A tyrosine followed directly by a proline, in a loop of the target, was the most distinctive feature of this site. The target was a winged helix-turn-helix domain-containing protein from Vitreoscilla sp., and the stretch used may be only one domain of it. The binder was a nanobody. Structures and binding effects alike were computed from models, and none has been tested at the bench.

Target sequence: MEQVCMNSNSNQASTSHTKAILAYMQQGHALTSLDALRLFGCLRLAARIADIKALGYPVHTRKIKVGGKTVAQYSLFSGE
Starting nanobody: QVQLQESGGGLVQAGGSLRLSCKASGIISSIDVMTWYRQAPGKERELVALIFSGGRTQTVDSVKGRFTISRDNVQNTVYLEMNNLKPEDTAVYYCNAFDLDKLESYWGQGTQVTVSS

A model of the two together, with the target as the first chain:
Amino acid sequence: MEQVCMNSNSNQASTSHTKAILAYMQQGHALTSLDALRLFGCLRLAARIADIKALGYPVHTRKIKVGGKTVAQYSLFSGE
Amino acid sequence: QVQLQESGGGLVQAGGSLRLSCKASGIISSIDVMTWYRQAPGKERELVALIFSGGRTQTVDSVKGRFTISRDNVQNTVYLEMNNLKPEDTAVYYCNAFDLDKLESYWGQGTQVTVSS
């Protein structure tokens, strides 16, 4: 169940997810929307990626196939 | 409010070395990772190296073995030792810190590194 932006304080929930996702990517990991849901309960990864870019961090996006579907994968390290 | 000040840039011949410093001032209570980025003319800013408060580091492949990042947690200073410099390393180098408690990102103003052939 997702609570990221619609909790009693949606600003703190978004902020919490932005923090967690940025920290995860800084460790060298890449992630998709499914990864963000599974790891952090975040349903709106693209919005959190926009927040991270607004903080000044370049974010690489590549398209990958998962279960026959093309999805976006985000990372801070190029080629990752 | 945290302020970051880079220093140590300059003009150096290919094969030479420089040591960049990034000193953080202000109250830093929850900075877990500090990072060096660089931006060459006409290119996007790119990550170079990062260091966690526990001392673990990561560097990008293009500078691995030539650049070493280190941190003095007492003085809140991060260093980038750059050896065997190449013209491709010419860029403005930026220091970055992220405050986990405030969820705030801090960027320095940058220091120019120019590597002549």
């Amino acid at each position: 169940m997702e609570q990221v932006c619609m909790n009693s304080n949606s600003n703190q929930a978004s902020t919490s997810h932005t923090k967690a996702i940025l920290a995860y990517m800084q460790q060298g990991h890449a992630l998709t929307s499914l990864d963000a849901l599974r790891l952090f309960g975040c349903l709106r990864l693209a919005a959190r990626i926009a927040d991270i870019k607004a903080l000044g961090y370049p974010v690489h996006t590549r398209k990958i196939k998962v279960g026959g579907k093309t999805v976006a994968q985000y990372s801070l390290f190029s080629g990752e | 409010q945290v302020q970051l000040q880079e220093s140590g840039g300059g003009l150096v011949q290919a094969g030479g070395s420089l040591r960049l410093s990034c000193k953080a001032s202000g109250i830093i209570s929850s900075i877990d990772v500090m990072t060096w980025y660089r931006q060459a003319p006409g290119k996007e800013r790119e990550l170079v190296a990062l260091i966690f408060s526990g001392g673990r580091t990561q560097t990008v492949d293009s500078v691995k073995g030539r650049f070493t990042i280190s941190r003095d947690n007492v003085q809140n200073t991060v260093y980038l030792e750059m050896n065997n410099l190449k013209p491709e390393d010419t860029a403005v180098y930026y220091c970055n810190a992220f405050d986990l408690d405030k969820l705030e990102s801090y960027w320095g103003q940058g220091t120019q590194v120019t590597v002549s052939s």

Binder residues were numbered sequentially along the chain shown, not by an antibody scheme. The tyrosine and proline were the target's Y57 and P58. In the starting model, the binder's framework residues Y37 and R45 and its CDR3 residues N96, F98 and S105 gathered around them, with N96 and S105 hydrogen-bonding to Y57. S105 and W107 also hydrogen-bonded to the backbone of the target's L55. Further along CDR3, L100 and L103 lay against the target's K19, L100 through a backbone hydrogen bond as well. On the other side, L50 and F52 in CDR2 met the target's helix residues Q26 and Q27, while L50 and the framework residues L47 and V60 rested on the target's F77. The site was thus a mix of aromatic rings, glutamine amides and one lysine. Each design below was built on the template, meaning the best design up to that point.

The first design carried R56Y, in CDR2. The variant's affinity probably sank far below that of the template, which stayed as it was. R56 had made only slight contact with the target's Q27, and with Y56 the model gave no trustworthy placement of the binder. The mutation swapped a flexible positive charge for an aromatic ring, but the contacts did not explain so large a loss.

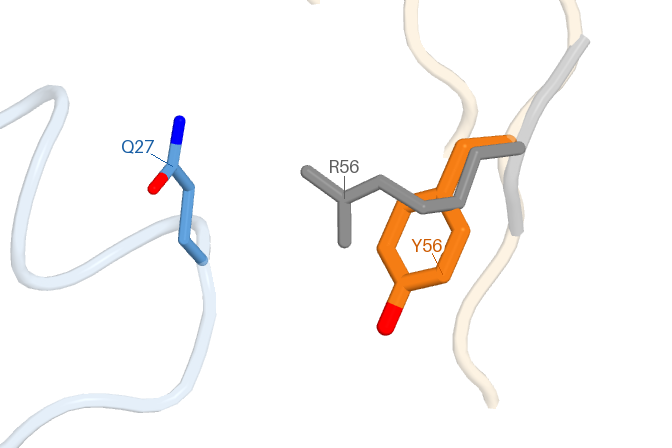
Close-up of R56Y laid onto the earlier design's pose, with the old side chain in gray, the new one in orange and the target's Q27 in blue. These views use one predicted model apiece and draw its polar contacts as dashes; the discussion ignores those that don't recur across predictions.

The next design combined L100W and S105P, both in CDR3. Against the template, the pair likely won on binding, and it became the new template. L100 had rested on the target's K19; W100 kept the backbone hydrogen bond there and also reached L22 and A23. P105 still touched the target's L55 and Y57 but gave up the serine's hydrogen bonds to both. The broad, largely nonpolar tryptophan may have made up for that loss, though the two mutations were not separated.

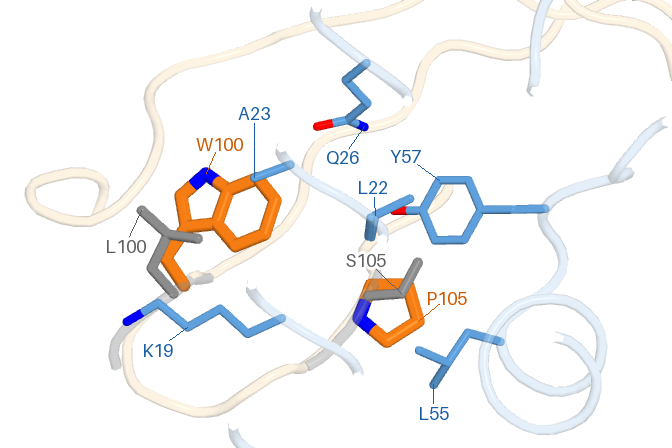
Close-up of L100W and S105P, with the target's K19, L22, A23, Q26, L55 and Y57.

Q58M followed, at the end of CDR2. When it was introduced into the template, predicted binding improved, and M58 was carried forward. Q58 had hydrogen-bonded to the backbone of the target's Q27 and touched F77. M58 lost the hydrogen bond but lay against Q27, G28 and F77. Elsewhere in the binder, V33 now touched the target's Q26, and R45 hydrogen-bonded to the backbone of G56. A nonpolar side chain probably suited the neighborhood of F77 better than an amide did.

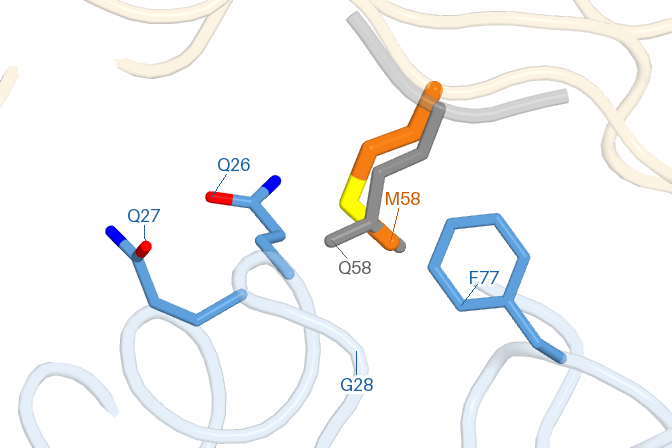
Close-up of Q58M, with the target's Q26, Q27, G28 and F77.

Another design carried L50E, in CDR2. The mutation seemed to hurt predicted binding badly, and the template was kept. L50 had rested on the target's Q26 and F77, and E50 still touched both, so the count of neighbors was not the problem. The binder's V33, however, lost its contact with Q26. A likely reason was the negative charge, poorly suited to a place beside the phenylalanine ring.

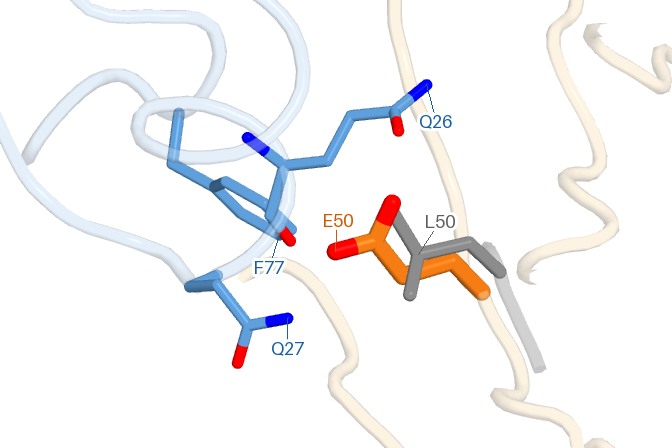
Close-up of L50E, with the target's Q26, Q27 and F77.

R56Y then returned together with P105M, one in CDR2 and the other in CDR3. Against the target, this form was predicted to perform far worse than the template, which did not change. R56 had only grazed the target's Q27, while P105 had lain against L55 and Y57. No reliable docked arrangement came out of the model, so the new contacts could not be read. R56Y had already been costly alone in the starting design; what P105M added could not be told from this pair.

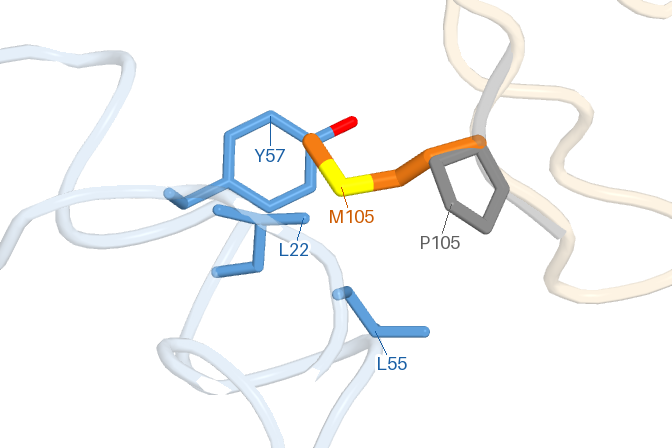
Close-up of P105M laid onto the earlier design's pose, with the target's L22, L55 and Y57.

The next mutation, L50R, put a positive charge at the CDR2 position where glutamate had been tried. The variant's affinity probably fell far below the template's, and leucine stayed. R50 kept the contact with the target's Q26 but lost F77. The binder's L47 also came away from F77, and V33 from Q26. As with glutamate, a charged side chain probably sat poorly where leucine had met an aromatic ring.

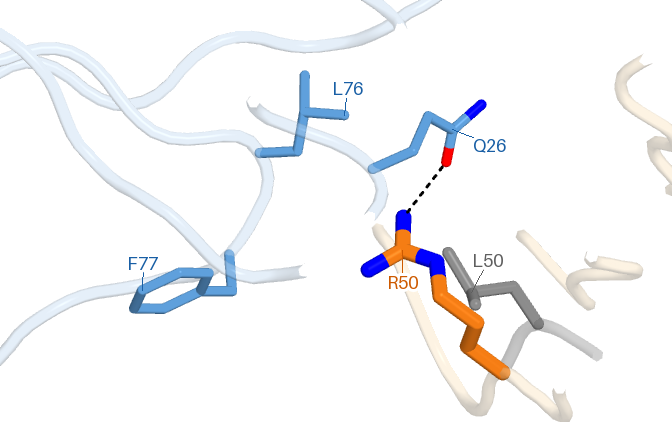
Close-up of L50R, with the target's Q26, L76 and F77.

F52S changed another CDR2 residue. Against the template, it likely lost on binding by a wide margin, and F52 was retained. The phenylalanine had lain against the target's Q27; with serine, the model no longer placed the binder convincingly. Serine is small and polar, so the probable cost was the broad ring surface that had covered Q27.

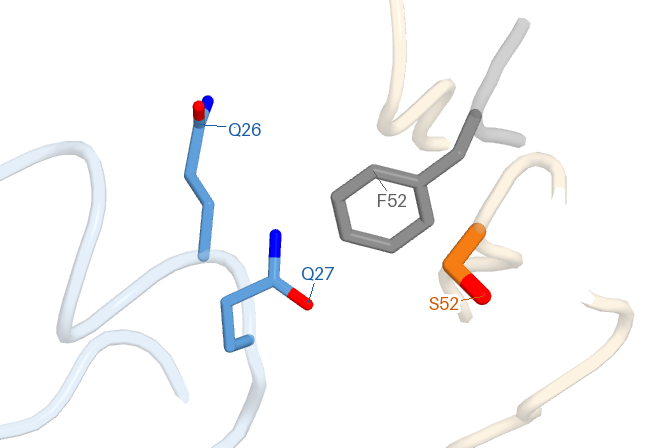
Close-up of F52S, with the target's Q26 and Q27.

A double mutant then brought together F52I and R56K, both in CDR2. With the two introduced into the template, predicted binding weakened, though not drastically, and neither was kept. I52 still touched the target's Q27, and K56, like R56, made only marginal contact with it. The binder's W100 gained a backbone hydrogen bond to K19, while R45 lost its hydrogen bond to the backbone of G56. Isoleucine is nonpolar but has no aromatic ring, which may have mattered; the share due to R56K remained unknown.

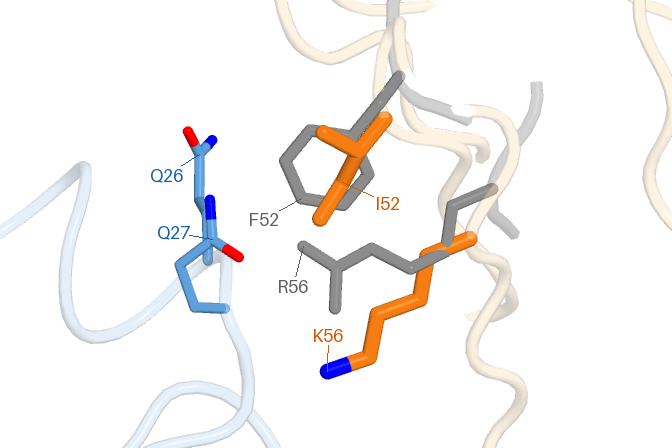
Close-up of F52I and R56K, with the target's Q26 and Q27.

L50V and R56K came next, again both in CDR2. The pair seemed to hurt predicted binding severely, and the template stood. V50 kept the target's F77 but lost Q26, while K56 again only brushed Q27. R45 once more lost its hydrogen bond to G56. Valine is shorter than leucine, which may be why it did not cover both neighbors, but the mutations were not tested apart.

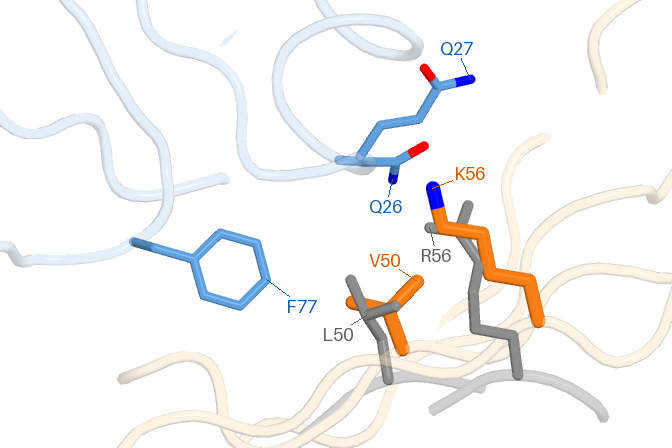
Close-up of L50V and R56K, with the target's Q26, Q27 and F77.

A97P altered CDR3 between N96 and F98, two binder residues that met the target's Y57. Against the target, the A97P form was predicted to perform much worse than the template, so alanine stayed. A97 itself had scarcely met Y57, and the proline variant had no dependable pose. Little side-chain contact was at stake; proline's restriction of the backbone may have disturbed the loop instead.

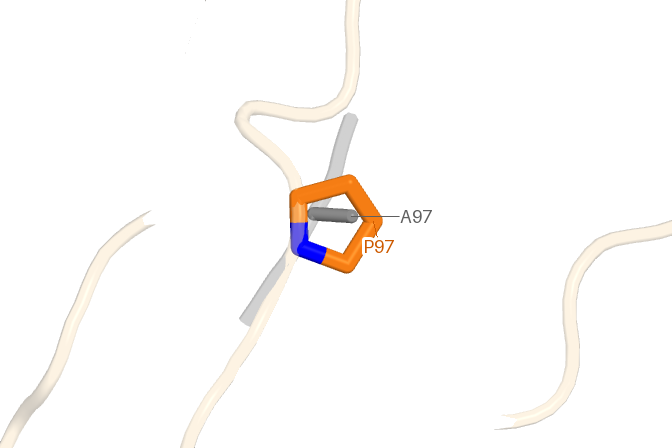
Close-up of A97P laid onto the earlier design's pose, with no target residue near enough to be drawn.

Two mutations were then joined across the loops: F52T in CDR2 and N96F in CDR3. The variant's affinity probably dropped far below the template's, and both original residues were kept. F52 had covered the target's Q27, and N96 had both hydrogen-bonded to Y57 and lain against it. The binder could not be positioned with confidence. N96F removed a side chain able to hydrogen-bond, but its effect could not be separated from that of F52T.

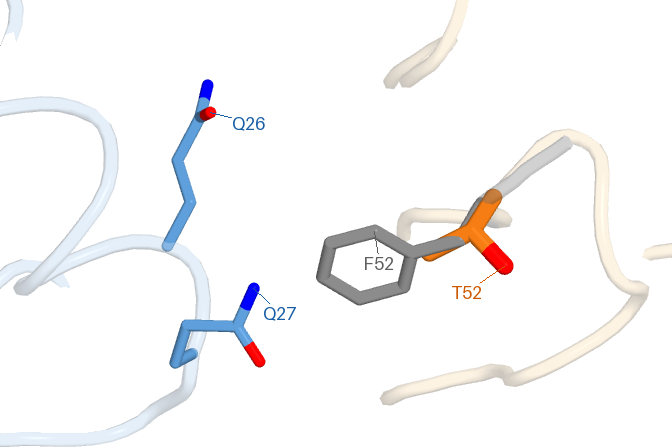
Close-up of F52T laid onto the earlier design's pose, with the target's Q26 and Q27.

F52T was also tried alone. Against the template, it likely lost on binding, again by a large margin, and F52 remained. This time there was a pose to read: T52 held no lasting contact with the target, where F52 had rested on Q27. R45's hydrogen bond to G56 was lost too. Threonine, like serine, is smaller and more polar than phenylalanine and probably could not replace its ring.

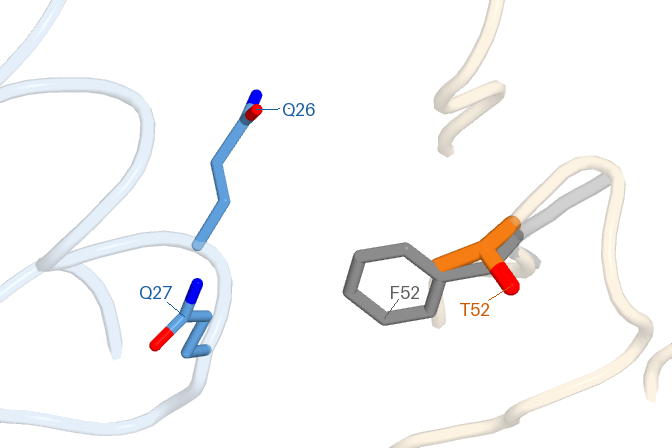
Close-up of F52T as a single mutation, with the target's Q26 and Q27.

The next design paired L103Y with P105I, both in CDR3. When they were introduced into the template, predicted binding weakened, and they were left out. Y103 kept the target's T15 and K19 and added T18; I105 kept L55 and Y57. Yet the binder's V33 lost Q26, and R45 lost its hydrogen bond to G56. The local contacts did not explain the decline, though the losses elsewhere may have contributed, and neither mutation could be singled out.

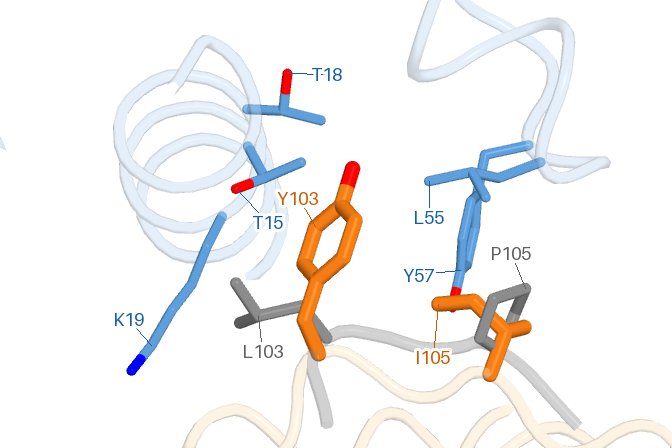
Close-up of L103Y and P105I, with the target's T15, T18, K19, L55 and Y57.

L103N took up the same CDR3 position by itself. The mutation seemed to help predicted binding greatly, and N103 entered the template. L103 had only lain against the target's T15 and K19; N103 stayed on T15 and hydrogen-bonded to K19. W100 also gained a backbone hydrogen bond to K19. A compact polar side chain probably suited the lysine better than leucine's nonpolar one.

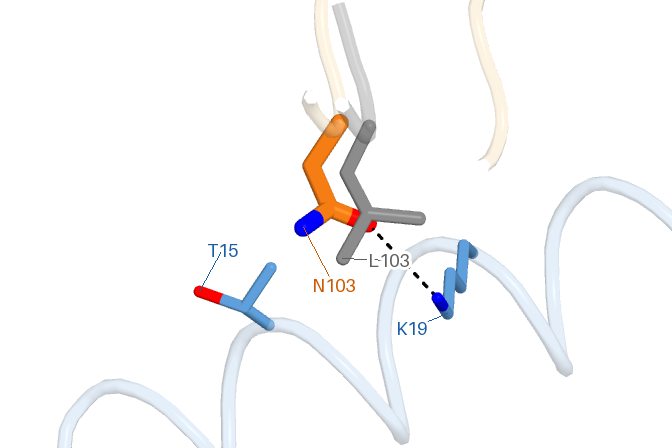
Close-up of L103N, with the target's T15 and K19.

P105M was then tested alone, on the template that now held N103. Against the target, the P105M form was predicted to perform far worse than the template, and proline stayed. P105 had rested on L55 and Y57; with methionine, the model offered no pose firm enough to interpret. Methionine is longer and more flexible than proline, so it may have fitted poorly beside Y57.

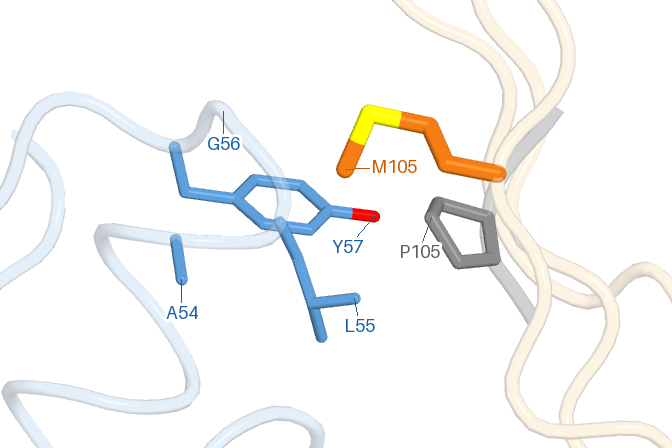
Close-up of P105M as a single mutation, with the target's A54, L55, G56 and Y57.

V33T in CDR1 and M58N in CDR2 were introduced together. The variant's affinity probably sank below the template's, and both were dropped. T33 kept V33's contact with the target's Q26. N58 gained a hydrogen bond to the backbone of Q26 and still touched F77, but lost M58's contacts with Q27 and G28. Asparagine is shorter and more polar than methionine, which may have cost more than the hydrogen bond returned, although V33T could have contributed.

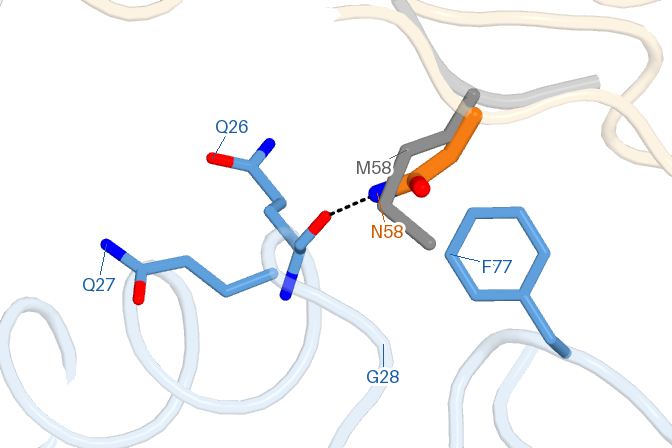
Close-up of M58N, with the target's Q26, Q27, G28 and F77.

V33F enlarged the CDR1 residue. Against the template, it likely lost on binding by a wide margin, and valine was kept. V33 had touched the target's Q26; the phenylalanine variant gave no well-defined pose. The added bulk of the ring was a plausible cause.

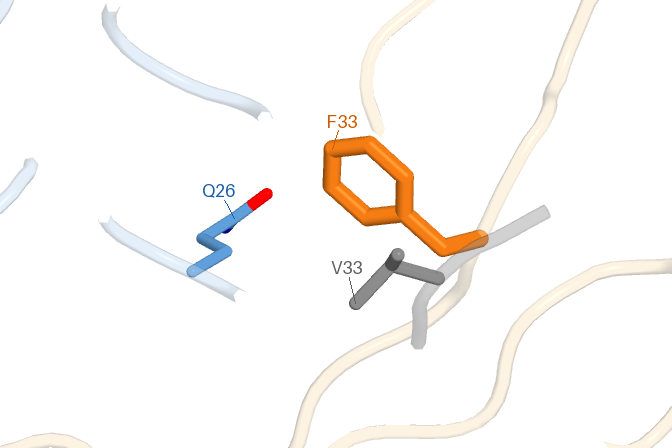
Close-up of V33F, with the target's Q26.

L50R came back with F98L, pairing CDR2 with CDR3. When both were introduced into the template, predicted binding weakened greatly, and neither was adopted. L50 had met the target's Q26 and F77, while F98 had covered K19, L22 and Y57. No interface could be read with any assurance afterward. L50R had already done badly alone on an earlier template, so the effect of losing F98's aromatic ring remained open.

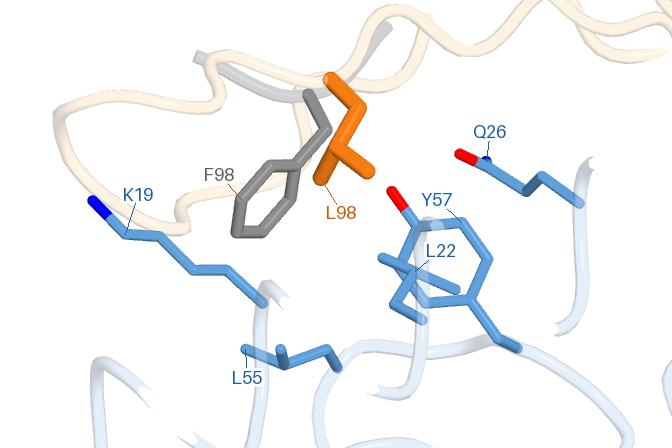
Close-up of F98L laid onto the earlier design's pose, with the target's K19, L22, Q26, L55 and Y57.

The best design overall was therefore the one that added L103N to L100W, S105P and Q58M. It was predicted to bind far better than the starting nanobody, through an interface modelled with confidence.

Final nanobody: QVQLQESGGGLVQAGGSLRLSCKASGIISSIDVMTWYRQAPGKERELVALIFSGGRTMTVDSVKGRFTISRDNVQNTVYLEMNNLKPEDTAVYYCNAFDWDKNEPYWGQGTQVTVSS

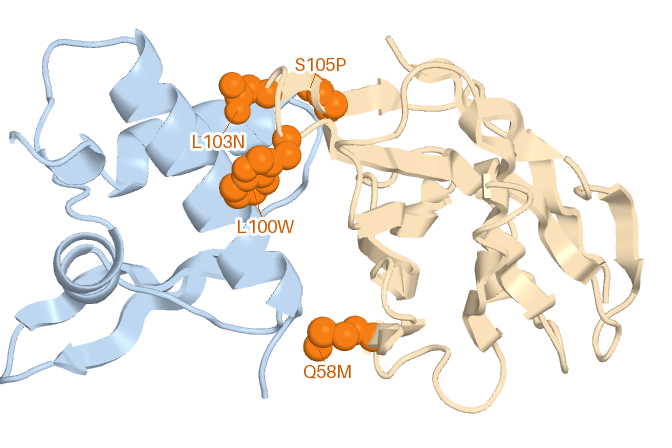
The whole final complex, with the target in pale blue, the binder in pale orange and the side chains that differ from the start shown as orange spheres.

Taken together, the predictions favored a binder that met this target's aromatic, amide and lysine features with different side chains. Beside Q26 and F77, they favored leucine at position 50: both charged residues did badly alone, and valine did badly in company with R56K. Over Q27, they favored phenylalanine at 52. Serine and threonine were costly alone, while isoleucine, tested only with R56K, lost less. At 58, nonpolar methionine was preferred to glutamine, and the pair containing asparagine also lost ground.

Near K19, the predictions favored asparagine at 103, where it could hydrogen-bond to the lysine. Tryptophan at 100 covered neighboring surface, but it arrived with S105P, so its own share was uncertain. Around L55 and Y57, proline at 105 was favored over methionine, while its advantage over serine was never isolated. N96 and F98 made substantial contacts with Y57 and were sensible to keep, although their replacements were tried only in pairs.

The predictions also advised against phenylalanine at 33, tyrosine at 56 and proline at 97. Positions 56 and 97 scarcely touched the target, yet changes there were costly, so a small contact was no sign that a residue could be changed freely. The framework residues Y37, R45, L47, V60 and W107 supported the same surface but were never varied, which left their individual importance untested even in the models.